Editing a nanobody against the UPF0235 protein THC_0056

The target, UPF0235 protein THC_0056 from Thermodesulfobacteriota: MLLKVKVKPSSGRDEILVFKEPDYMEISLRAKPENNEANLALCKFLARVFEKSVDAIKIIQGKTSKRKVLSIEGLTEAELKERFSR

The starting binder, a nanobody of 126 residues: QVQLVESGGGLVQAGGSLRLSCAASGNIKDDYDMGWYRQTPGSQRELVATIEIRGGSSAGNTNYVDSVKGRFTISGDNAKNTVYLQMSSLKPEDTAVYYCNLLGEEKGSDVLYMYWGQGTQVTVSS

Predicted starting complex, target first:
């Protein structure tokens, strides 16, 4: 699926701040939001959260932006709703 | 309301060229991304190219899927809020509906939206 993500800097921890159905999240990362290090950290964080391989998660848009679109293999909108709504 | 209008699709022989245009209108903040996706029947939309628009300038980064690198060029004209996809050395496998895309925030909001055009058919004959 395609997931829209807005990345915010954090000094404390990596976490999901907001989920808006069906396919939008705001995420805080300790890494800088605009660099390849932040992109890898984002993919690693979401791989842990979604229980997917890092290879299943690709940033397809916004690699140098805090506003990103990710392609996530094996994830569905229904799975997101079940896990993060409520 | 943000609207995207594509044009420039059509029928072309292999090895030929086309230029797609996408005009954006509406109440969008100055920092956004535009791009092109394409889709064949029974498949998901795939990314083709993106361009970053920053502060109303088209000097931002571009990105391409590997299968079009060296053949396709994305560019922008910020005075017209328009992006272009120059397609060269076209192949039959480039045949698809091409969709313009905008990823951005509306003025007065911090919510990120993804907007789509209606699509324009590109057909490359052998």
């Amino acid at each position: 699926m395609l997931l829209k993500v807005k990345v915010k800097p954090s000094s404390g921890r990596d976490e999901i701040l907001v989920f808006k159905e069906p396919d939008y999240m705001e995420i805080s990362l300790r890494a800088k939001p605009e660099n390849n290090e932040a992109n890898l950290a984002l993919c690693k964080f979401l791989a842990r959260v979604f229980e997917k391989s890092v290879d299943a998660i690709k940033i397809i848009q916004g690699k140098t932006s805090k506003r990103k679109v990710l392609s996530i293999e094996g994830l569905t909108e229904a799975e997101l709703k079940e896990r993060f709504s409520r | 309301q943000v609207q995207l209008v594509e044009s420039g699709g059509g029928l072309v022989q292999a090895g030929g060229s086309l230029r797609l245009s996408c005009a954006a209108s509406g109440n969008i903040k100055d920092d956004y991304d535009m791009g092109w996706y394409r889709q064949t029947p029974g498949s998901q939309r795939e990314l083709v190219a993106t361009i970053e628009i920053r502060g109303g300038s088209s000097a931002g980064n571009t990105n391409y899927v590997d299968s079009v690198k060296g053949r396709f060029t994305i560019s922008g004209d910020n005075a017209k809020n328009t992006v272009y996809l120059q397609m060269s050395s076209l192949k039959p496998e480039d045949t698809a509906v091409y969709y313009c895309n905008l990823l951005g925030e509306e003025k007065g909001s911090d919510v990120l939206y993804m907007y789509w055009g209606q699509g324009t058919q590109v057909t490359v004959s052998s």

The site on the target combines strand residues, including K4, K6, Y24, I60, Q61 and R67 to V69, with a loop running from G62 to K66. It is rich in lysine and arginine, with some nonpolar surface among them. The nanobody meets it with its binding loops, the CDRs, and part of its framework. Residues are numbered sequentially along each chain, not by an antibody scheme.

All structures and edit effects here are inferred from computer predictions, with nothing measured. Each round edits the current lead, which at first is the starting binder.

Round 1. The edits are D to E at position 33 in CDR1 and R to W at position 54 in CDR2. D33 grazes the target's Q61, G62, S65 and R67, while R54 hydrogen-bonds to S65 and sits near the like charge of R67. Does predicted binding get worse or better? Result: most likely neither, so the current lead stays. The variant has no reliable pose to inspect. Removing a possible charge repulsion brings no net gain in this pairing.

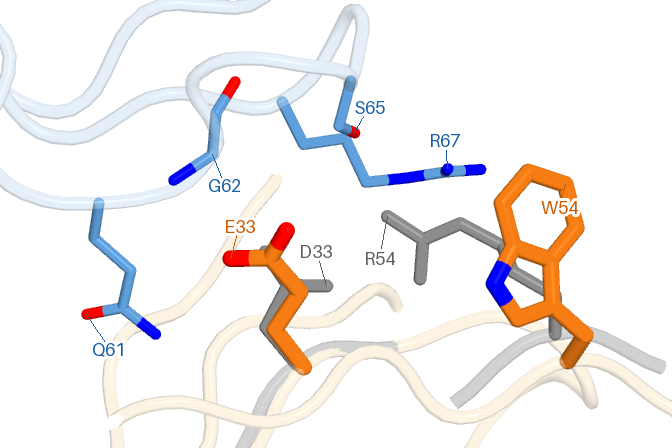
D to E at 33 and R to W at 54 near the target's Q61, G62, S65 and R67, with old side chains gray, new ones orange and target residues blue. In every panel, a dashed line is a polar contact in that particular model; only those that persist from model to model count as bonds in the text.

Round 2. The edit is T to R at position 50, a CDR2 residue that rests against the target's Q61. Is that bad news for predicted binding? Result: yes, it's bad news, and the edit is dropped. The model cannot place this variant with confidence. Arginine may be too long for the spot, and it brings positive charge toward an already positive surface.

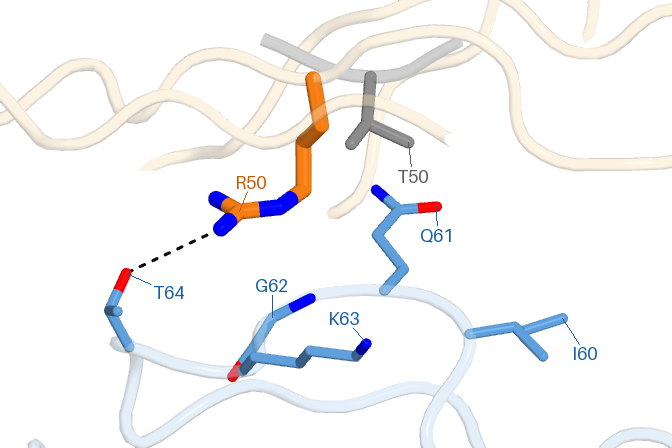
T to R at 50, with the target's I60 through T64.

Round 3. The edit is L to R at position 103 in CDR3. The leucine nestles among the target's K4, Q61, R67 and V69. Is the variant predicted to bind better, worse or the same? Result: worse, and the current lead stands. No dependable pose emerges. Lysine and arginine have greasy stems beneath their charged tips, so leucine plausibly suits this patch better than another positive charge does.

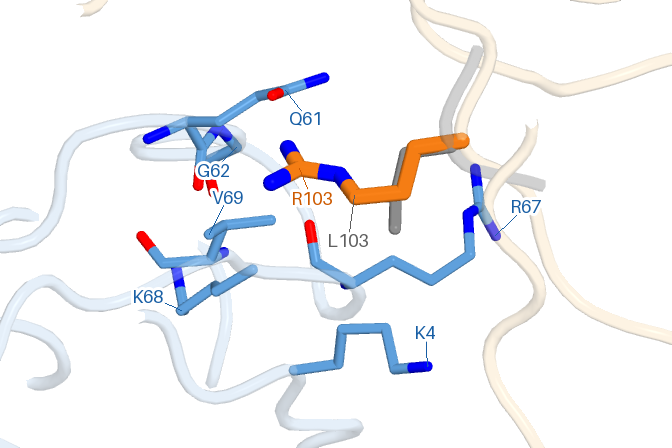
L to R at 103, laid onto the earlier design's pose, with the target's K4, Q61, R67 and V69.

Round 4. The edit is D to R at position 110 in CDR3, where the aspartate has a backbone hydrogen bond with the target's K6. Does reversing the charge make predicted binding worse or better? Result: most likely neither, and the edit is not kept. The variant's placement is uncertain, but a contact made through the backbone may care little about the side chain.

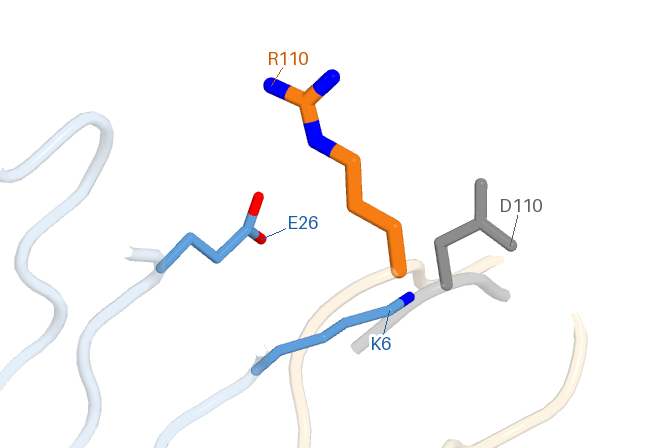
D to R at 110, with the target's K6 and E26.

Round 5. Two CDR3 edits come together, N to Q at position 101 and M to Y at position 114. N101 hydrogen-bonds to the target's Q61, and M114 lies against its K4 and V69. Is the pair bad news for predicted binding? Result: no, neither good nor bad, so the current lead stays. Both new residues keep the old contacts, probably because one is still an amide and the other still offers nonpolar surface. The binder's D31 and D33 gain polar links to the target's R67 and S65, while its Y37 and L103 lose touch with I60 and V69, and these shifts may cancel.

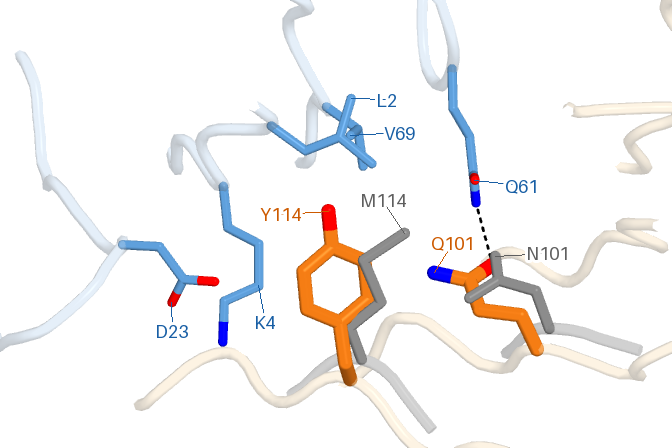
N to Q at 101 and M to Y at 114, with the target's K4, Q61 and V69.

Round 6. The edit is L to D at position 103, replacing the leucine that touches the target's K4, Q61, R67 and V69. Is predicted binding better, worse or the same? Result: worse, and leucine stays. There is no trustworthy pose. An acid might seem a natural partner for K4 and R67, but both charges have now lost here, which suggests that nonpolar contact matters more.

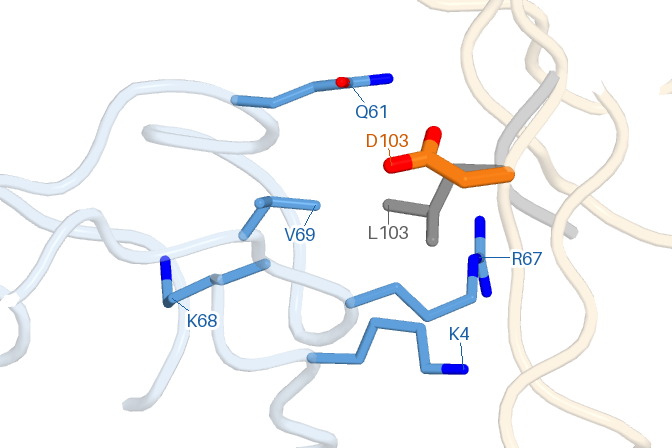
L to D at 103, laid onto the earlier design's pose, with the target's K4, Q61, R67 and V69.

Round 7. The edit is D to S at position 110, the residue with the backbone hydrogen bond to the target's K6. Does predicted binding get worse or better? Result: most likely neither, and the current lead is unchanged. Serine keeps the same bond. With negative, positive and neutral residues all faring alike, this side chain appears to contribute little.

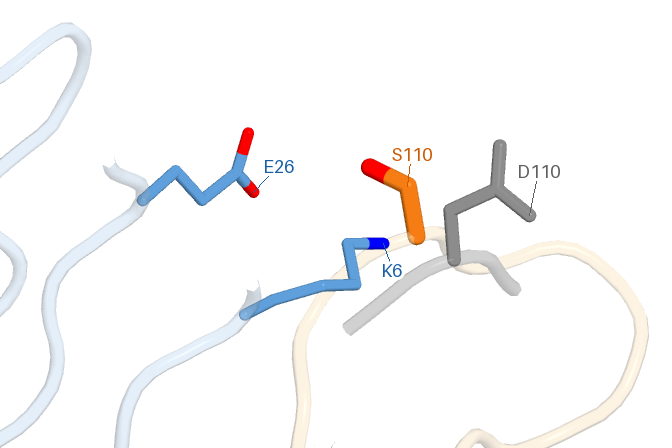
D to S at 110, with the target's K6 and E26.

Round 8. The edit is N to R at position 101, whose asparagine hydrogen-bonds to the target's Q61. Is that bad news for predicted binding? Result: yes, and the edit is discarded. The model finds no convincing arrangement for the complex. Glutamine was tolerated as part of round 5, so the position seems to accept a neutral amide more readily than a long, charged side chain.

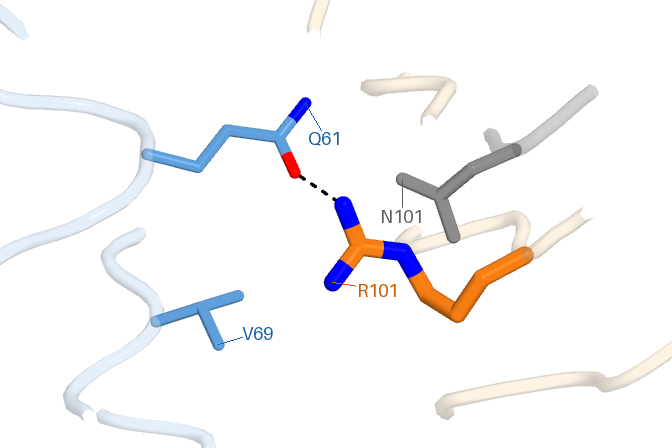
N to R at 101, with the target's Q61 and V69.

Round 9. The edits are L to Q at position 103 and E to A at position 105, both in CDR3. L103 sits among the target's K4, Q61, R67 and V69, and E105 forms a salt bridge with its K6. Is predicted binding better, worse or the same? Result: worse, so neither edit is kept. The pose is unresolved. The pair gives up a nonpolar side chain and a charge pairing at once, and either loss could be responsible.

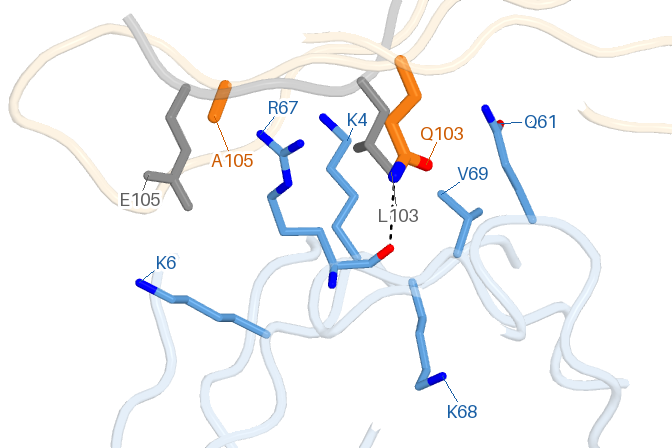
L to Q at 103 and E to A at 105, with the target's K4, K6, Q61, R67 and V69.

Round 10. The edit is E to Y at position 105, swapping the salt-bridge partner of the target's K6 for an aromatic ring. Does predicted binding get worse or better? Result: worse, most likely, and glutamate stays. Again no pose can be trusted. Both variants that remove this acid have lost ground, consistent with a useful negative charge beside K6.

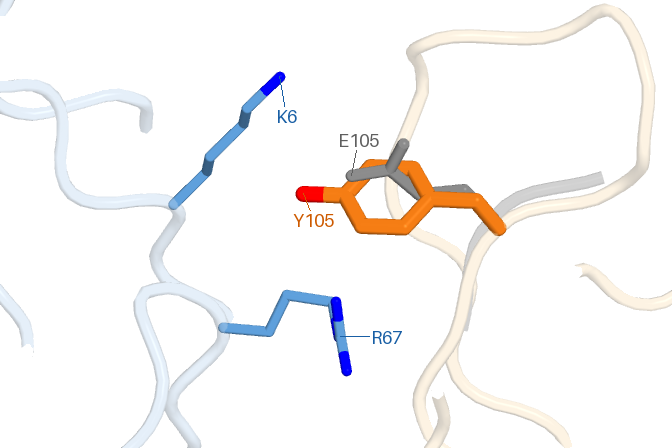
E to Y at 105, with the target's K6 and R67.

Round 11. The edit is M to E at position 114, where methionine leans on the target's K4 and V69. Is that bad news for predicted binding? Result: yes, it's bad news, and the current lead holds. The variant has no well-defined placement. Glutamate could in principle pair with K4, but it is probably a poor neighbor for V69, which both methionine and tyrosine can cover.

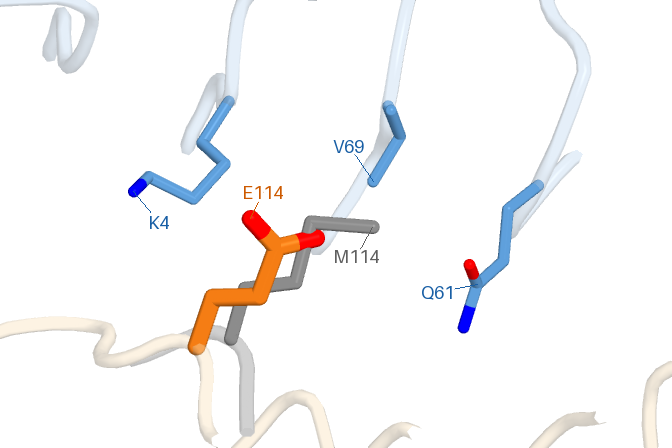
M to E at 114, with the target's K4, Q61 and V69.

Round 12. The edit is M to A at position 34 in CDR1. This methionine makes no consistent contact with the target. Is predicted binding better, worse or the same? Result: better, and the variant becomes the current lead. A34 only brushes the target's Q61, but the pose shifts. The binder's Y37 reaches the target's L2, L103 gains a backbone hydrogen bond with R67 while leaving K4, and M114 trades V69 for Y24. The benefit looks indirect, perhaps because a smaller residue lets the loops settle differently.

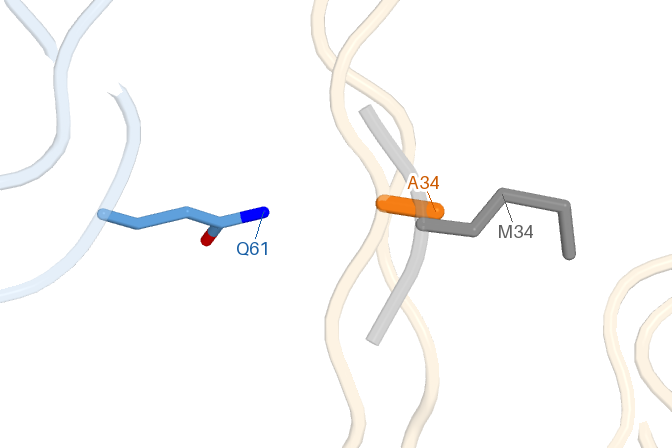
M to A at 34, with the target's Q61.

Round 13. The edit is Y to L at position 32, a CDR1 residue in faint contact with the target's R67. Does predicted binding get worse or better? Result: worse, most likely, so tyrosine stays. Leucine has no lasting target contact, and the pose moves. New links appear, including a salt bridge from the binder's D33 to the target's R67, but Y37 leaves L2, and L103 loses Q61 and its backbone bond with R67. The ring may help hold CDR1 in shape.

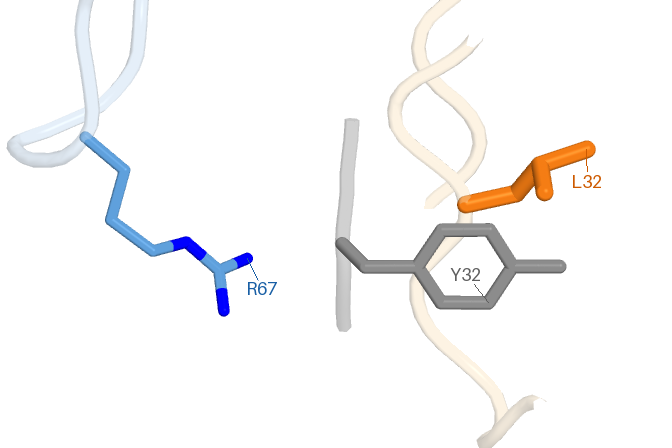
Y to L at 32, with the target's R67.

Round 14. The edits are T to S at position 50 and R to Q at position 54, both in CDR2. T50 rests on the target's Q61, and R54 now only skims its T64 and S65. Is the pair bad news for predicted binding? Result: yes, and both edits are dropped. S50 hardly reaches Q61, Q54 makes no regular contact, and the pose shifts. The binder's D33 gains the target's S65 and R67, while Y37 and L103 lose the same contacts as in round 13. Threonine's missing methyl may matter, but the two edits cannot be separated.

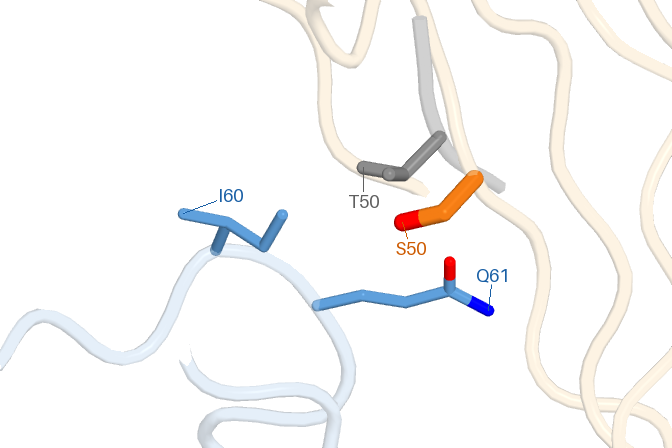
T to S at 50, with the target's I60 and Q61.

Round 15. The edit is K to E at position 107, a CDR3 residue with no stable contact with the target. Is predicted binding better, worse or the same? Result: worse, and lysine stays. Glutamate does not engage the target either, so the contacts leave this loss unexplained. Adding negative charge is evidently no automatic gain against a positive site.

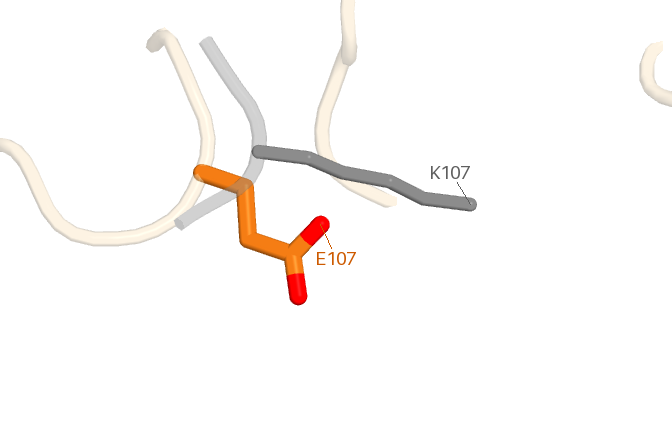
K to E at 107, with no target residue close enough to draw.

Round 16. The edit is L to S at position 112 in CDR3. The leucine lies against the target's K6, Y24 and R67. Does predicted binding get worse or better? Result: better, most likely, and this becomes the current lead, with A34 retained. S112 stays against K6 and hydrogen-bonds to it. The binder's W116 gains a hydrogen bond to the target's D23, although E52 loses one to T64 and L103 loses its backbone bond with R67. A small hydroxyl side chain may suit these charged neighbors better than leucine's bulk.

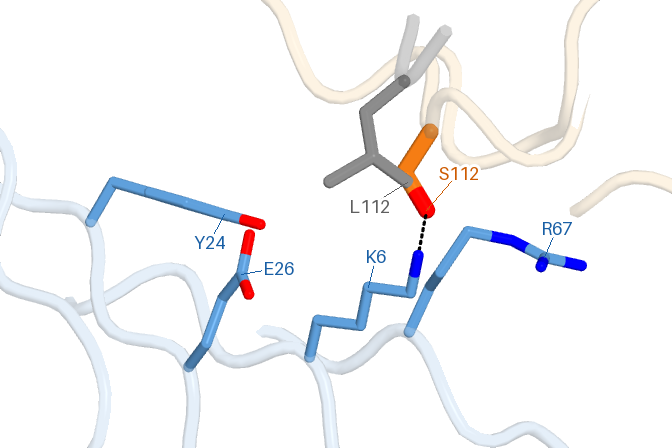
L to S at 112, with the target's K6, Y24, E26 and R67.

Round 17. The edit is L to F at position 103, which now touches the target's Q61, R67, K68 and V69. Is that bad news for predicted binding? Result: yes, very bad news, and leucine stays. Phenylalanine keeps R67, K68 and V69 but loses Q61. The binder's M114 gives up its backbone bond with the target's K4 and its contact with R67, and Y37 leaves L2. Gains by E105 at K6 and M114 at V69 do not compensate. Being nonpolar seems insufficient here, and leucine's size and shape probably count too.

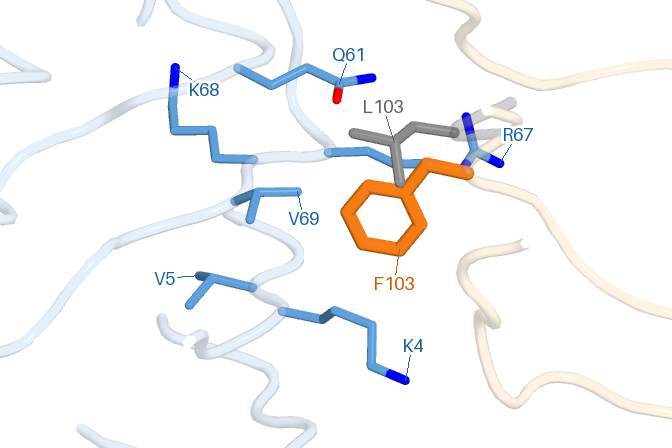
L to F at 103, with the target's K4, Q61, R67, K68 and V69.

Round 18. The edit is M to I at position 114. In the current lead, methionine touches the target's K4, Y24 and R67 and has a backbone hydrogen bond with K4. Is predicted binding better, worse or the same? Result: far worse, and the edit is dropped. Isoleucine keeps only the packing against K4. The binder's R45 and W116 lose the target's L2 and D23, though E52 regains its bond to T64. Isoleucine branches next to the backbone and may lack the reach of methionine or of the tyrosine tolerated earlier.

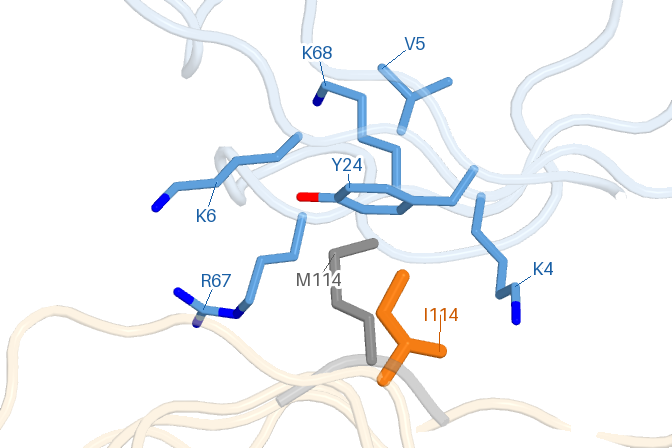
M to I at 114, with the target's K4, Y24 and R67.

Round 19. The edits are D to T at position 33 in CDR1 and E to D at position 52 in CDR2. D33 lightly touches the target's Q61, G62, S65 and R67, and E52 just reaches its T64. Does predicted binding get worse or better? Result: better, most likely, and both edits join the current lead. In a shifted pose, T33 fits against Q61, G62 and R67, with a backbone hydrogen bond to Q61. D52 lies against G62 and S65 and hydrogen-bonds to T64 and to the backbone of K63 and T64. The binder's D31 gains salt bridges to the target's K66 and R67, while Y37 leaves L2 and I60, and R45 leaves L2. Compact side chains may let the binder sit closer to the target's loop, though neither edit can be credited alone.

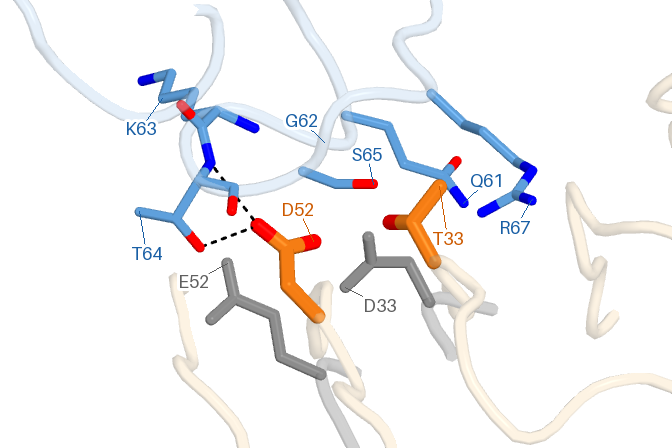
D to T at 33 and E to D at 52, with the target's Q61 through S65 and R67.

The best design overall carries M to A at position 34, L to S at 112, D to T at 33 and E to D at 52. It is predicted to bind far better than the starting binder, with moderate confidence in the modelled interface.

The final sequence: QVQLVESGGGLVQAGGSLRLSCAASGNIKDDYTAGWYRQTPGSQRELVATIDIRGGSSAGNTNYVDSVKGRFTISGDNAKNTVYLQMSSLKPEDTAVYYCNLLGEEKGSDVSYMYWGQGTQVTVSS

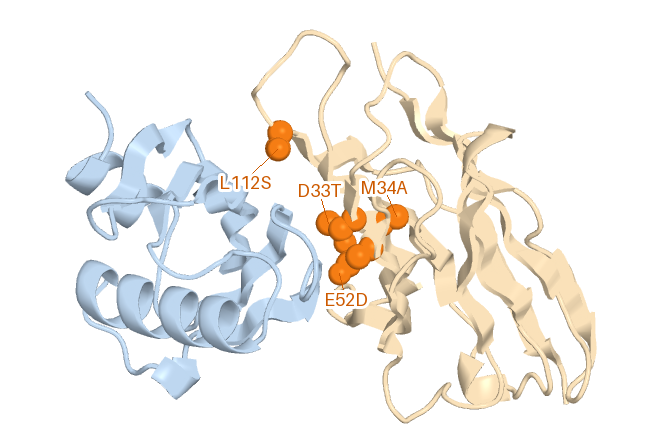
The whole final complex, with the target pale blue, the binder pale orange and side chains that differ from the start as orange spheres.

So what does this target want? Along its strands, the predictions favor nonpolar side chains of the right shape: leucine at binder position 103, against the target's K4, R67 and K68, and methionine at 114, against K4 and V69. At 112 they favor serine, which in the final model touches the target's Y24 and hydrogen-bonds to R67. The target's Q61 is a hub, met by the binder's T33, Y37, T50 and N101, all neutral and polar.

The predictions also favor acids with definite partners. The binder's D31 pairs with the target's K66 and R67, E105 pairs with K6 and R67, and D52, introduced together with T33, hydrogen-bonds to the loop at K63 and T64. Near the edge of the interface, alanine is preferred to methionine at binder position 34 and tyrosine to leucine at 32, while 110 tolerates varied side chains.

The edits to avoid, on these predictions, are arginine at binder positions 50 and 101, a charge or phenylalanine at 103, glutamate or isoleucine at 114, and removal of the acid at 105. Despite the site's positive charge, new acids at 103, 107 and 114 all lower predicted binding, so placement and fit appear to matter more than overall charge.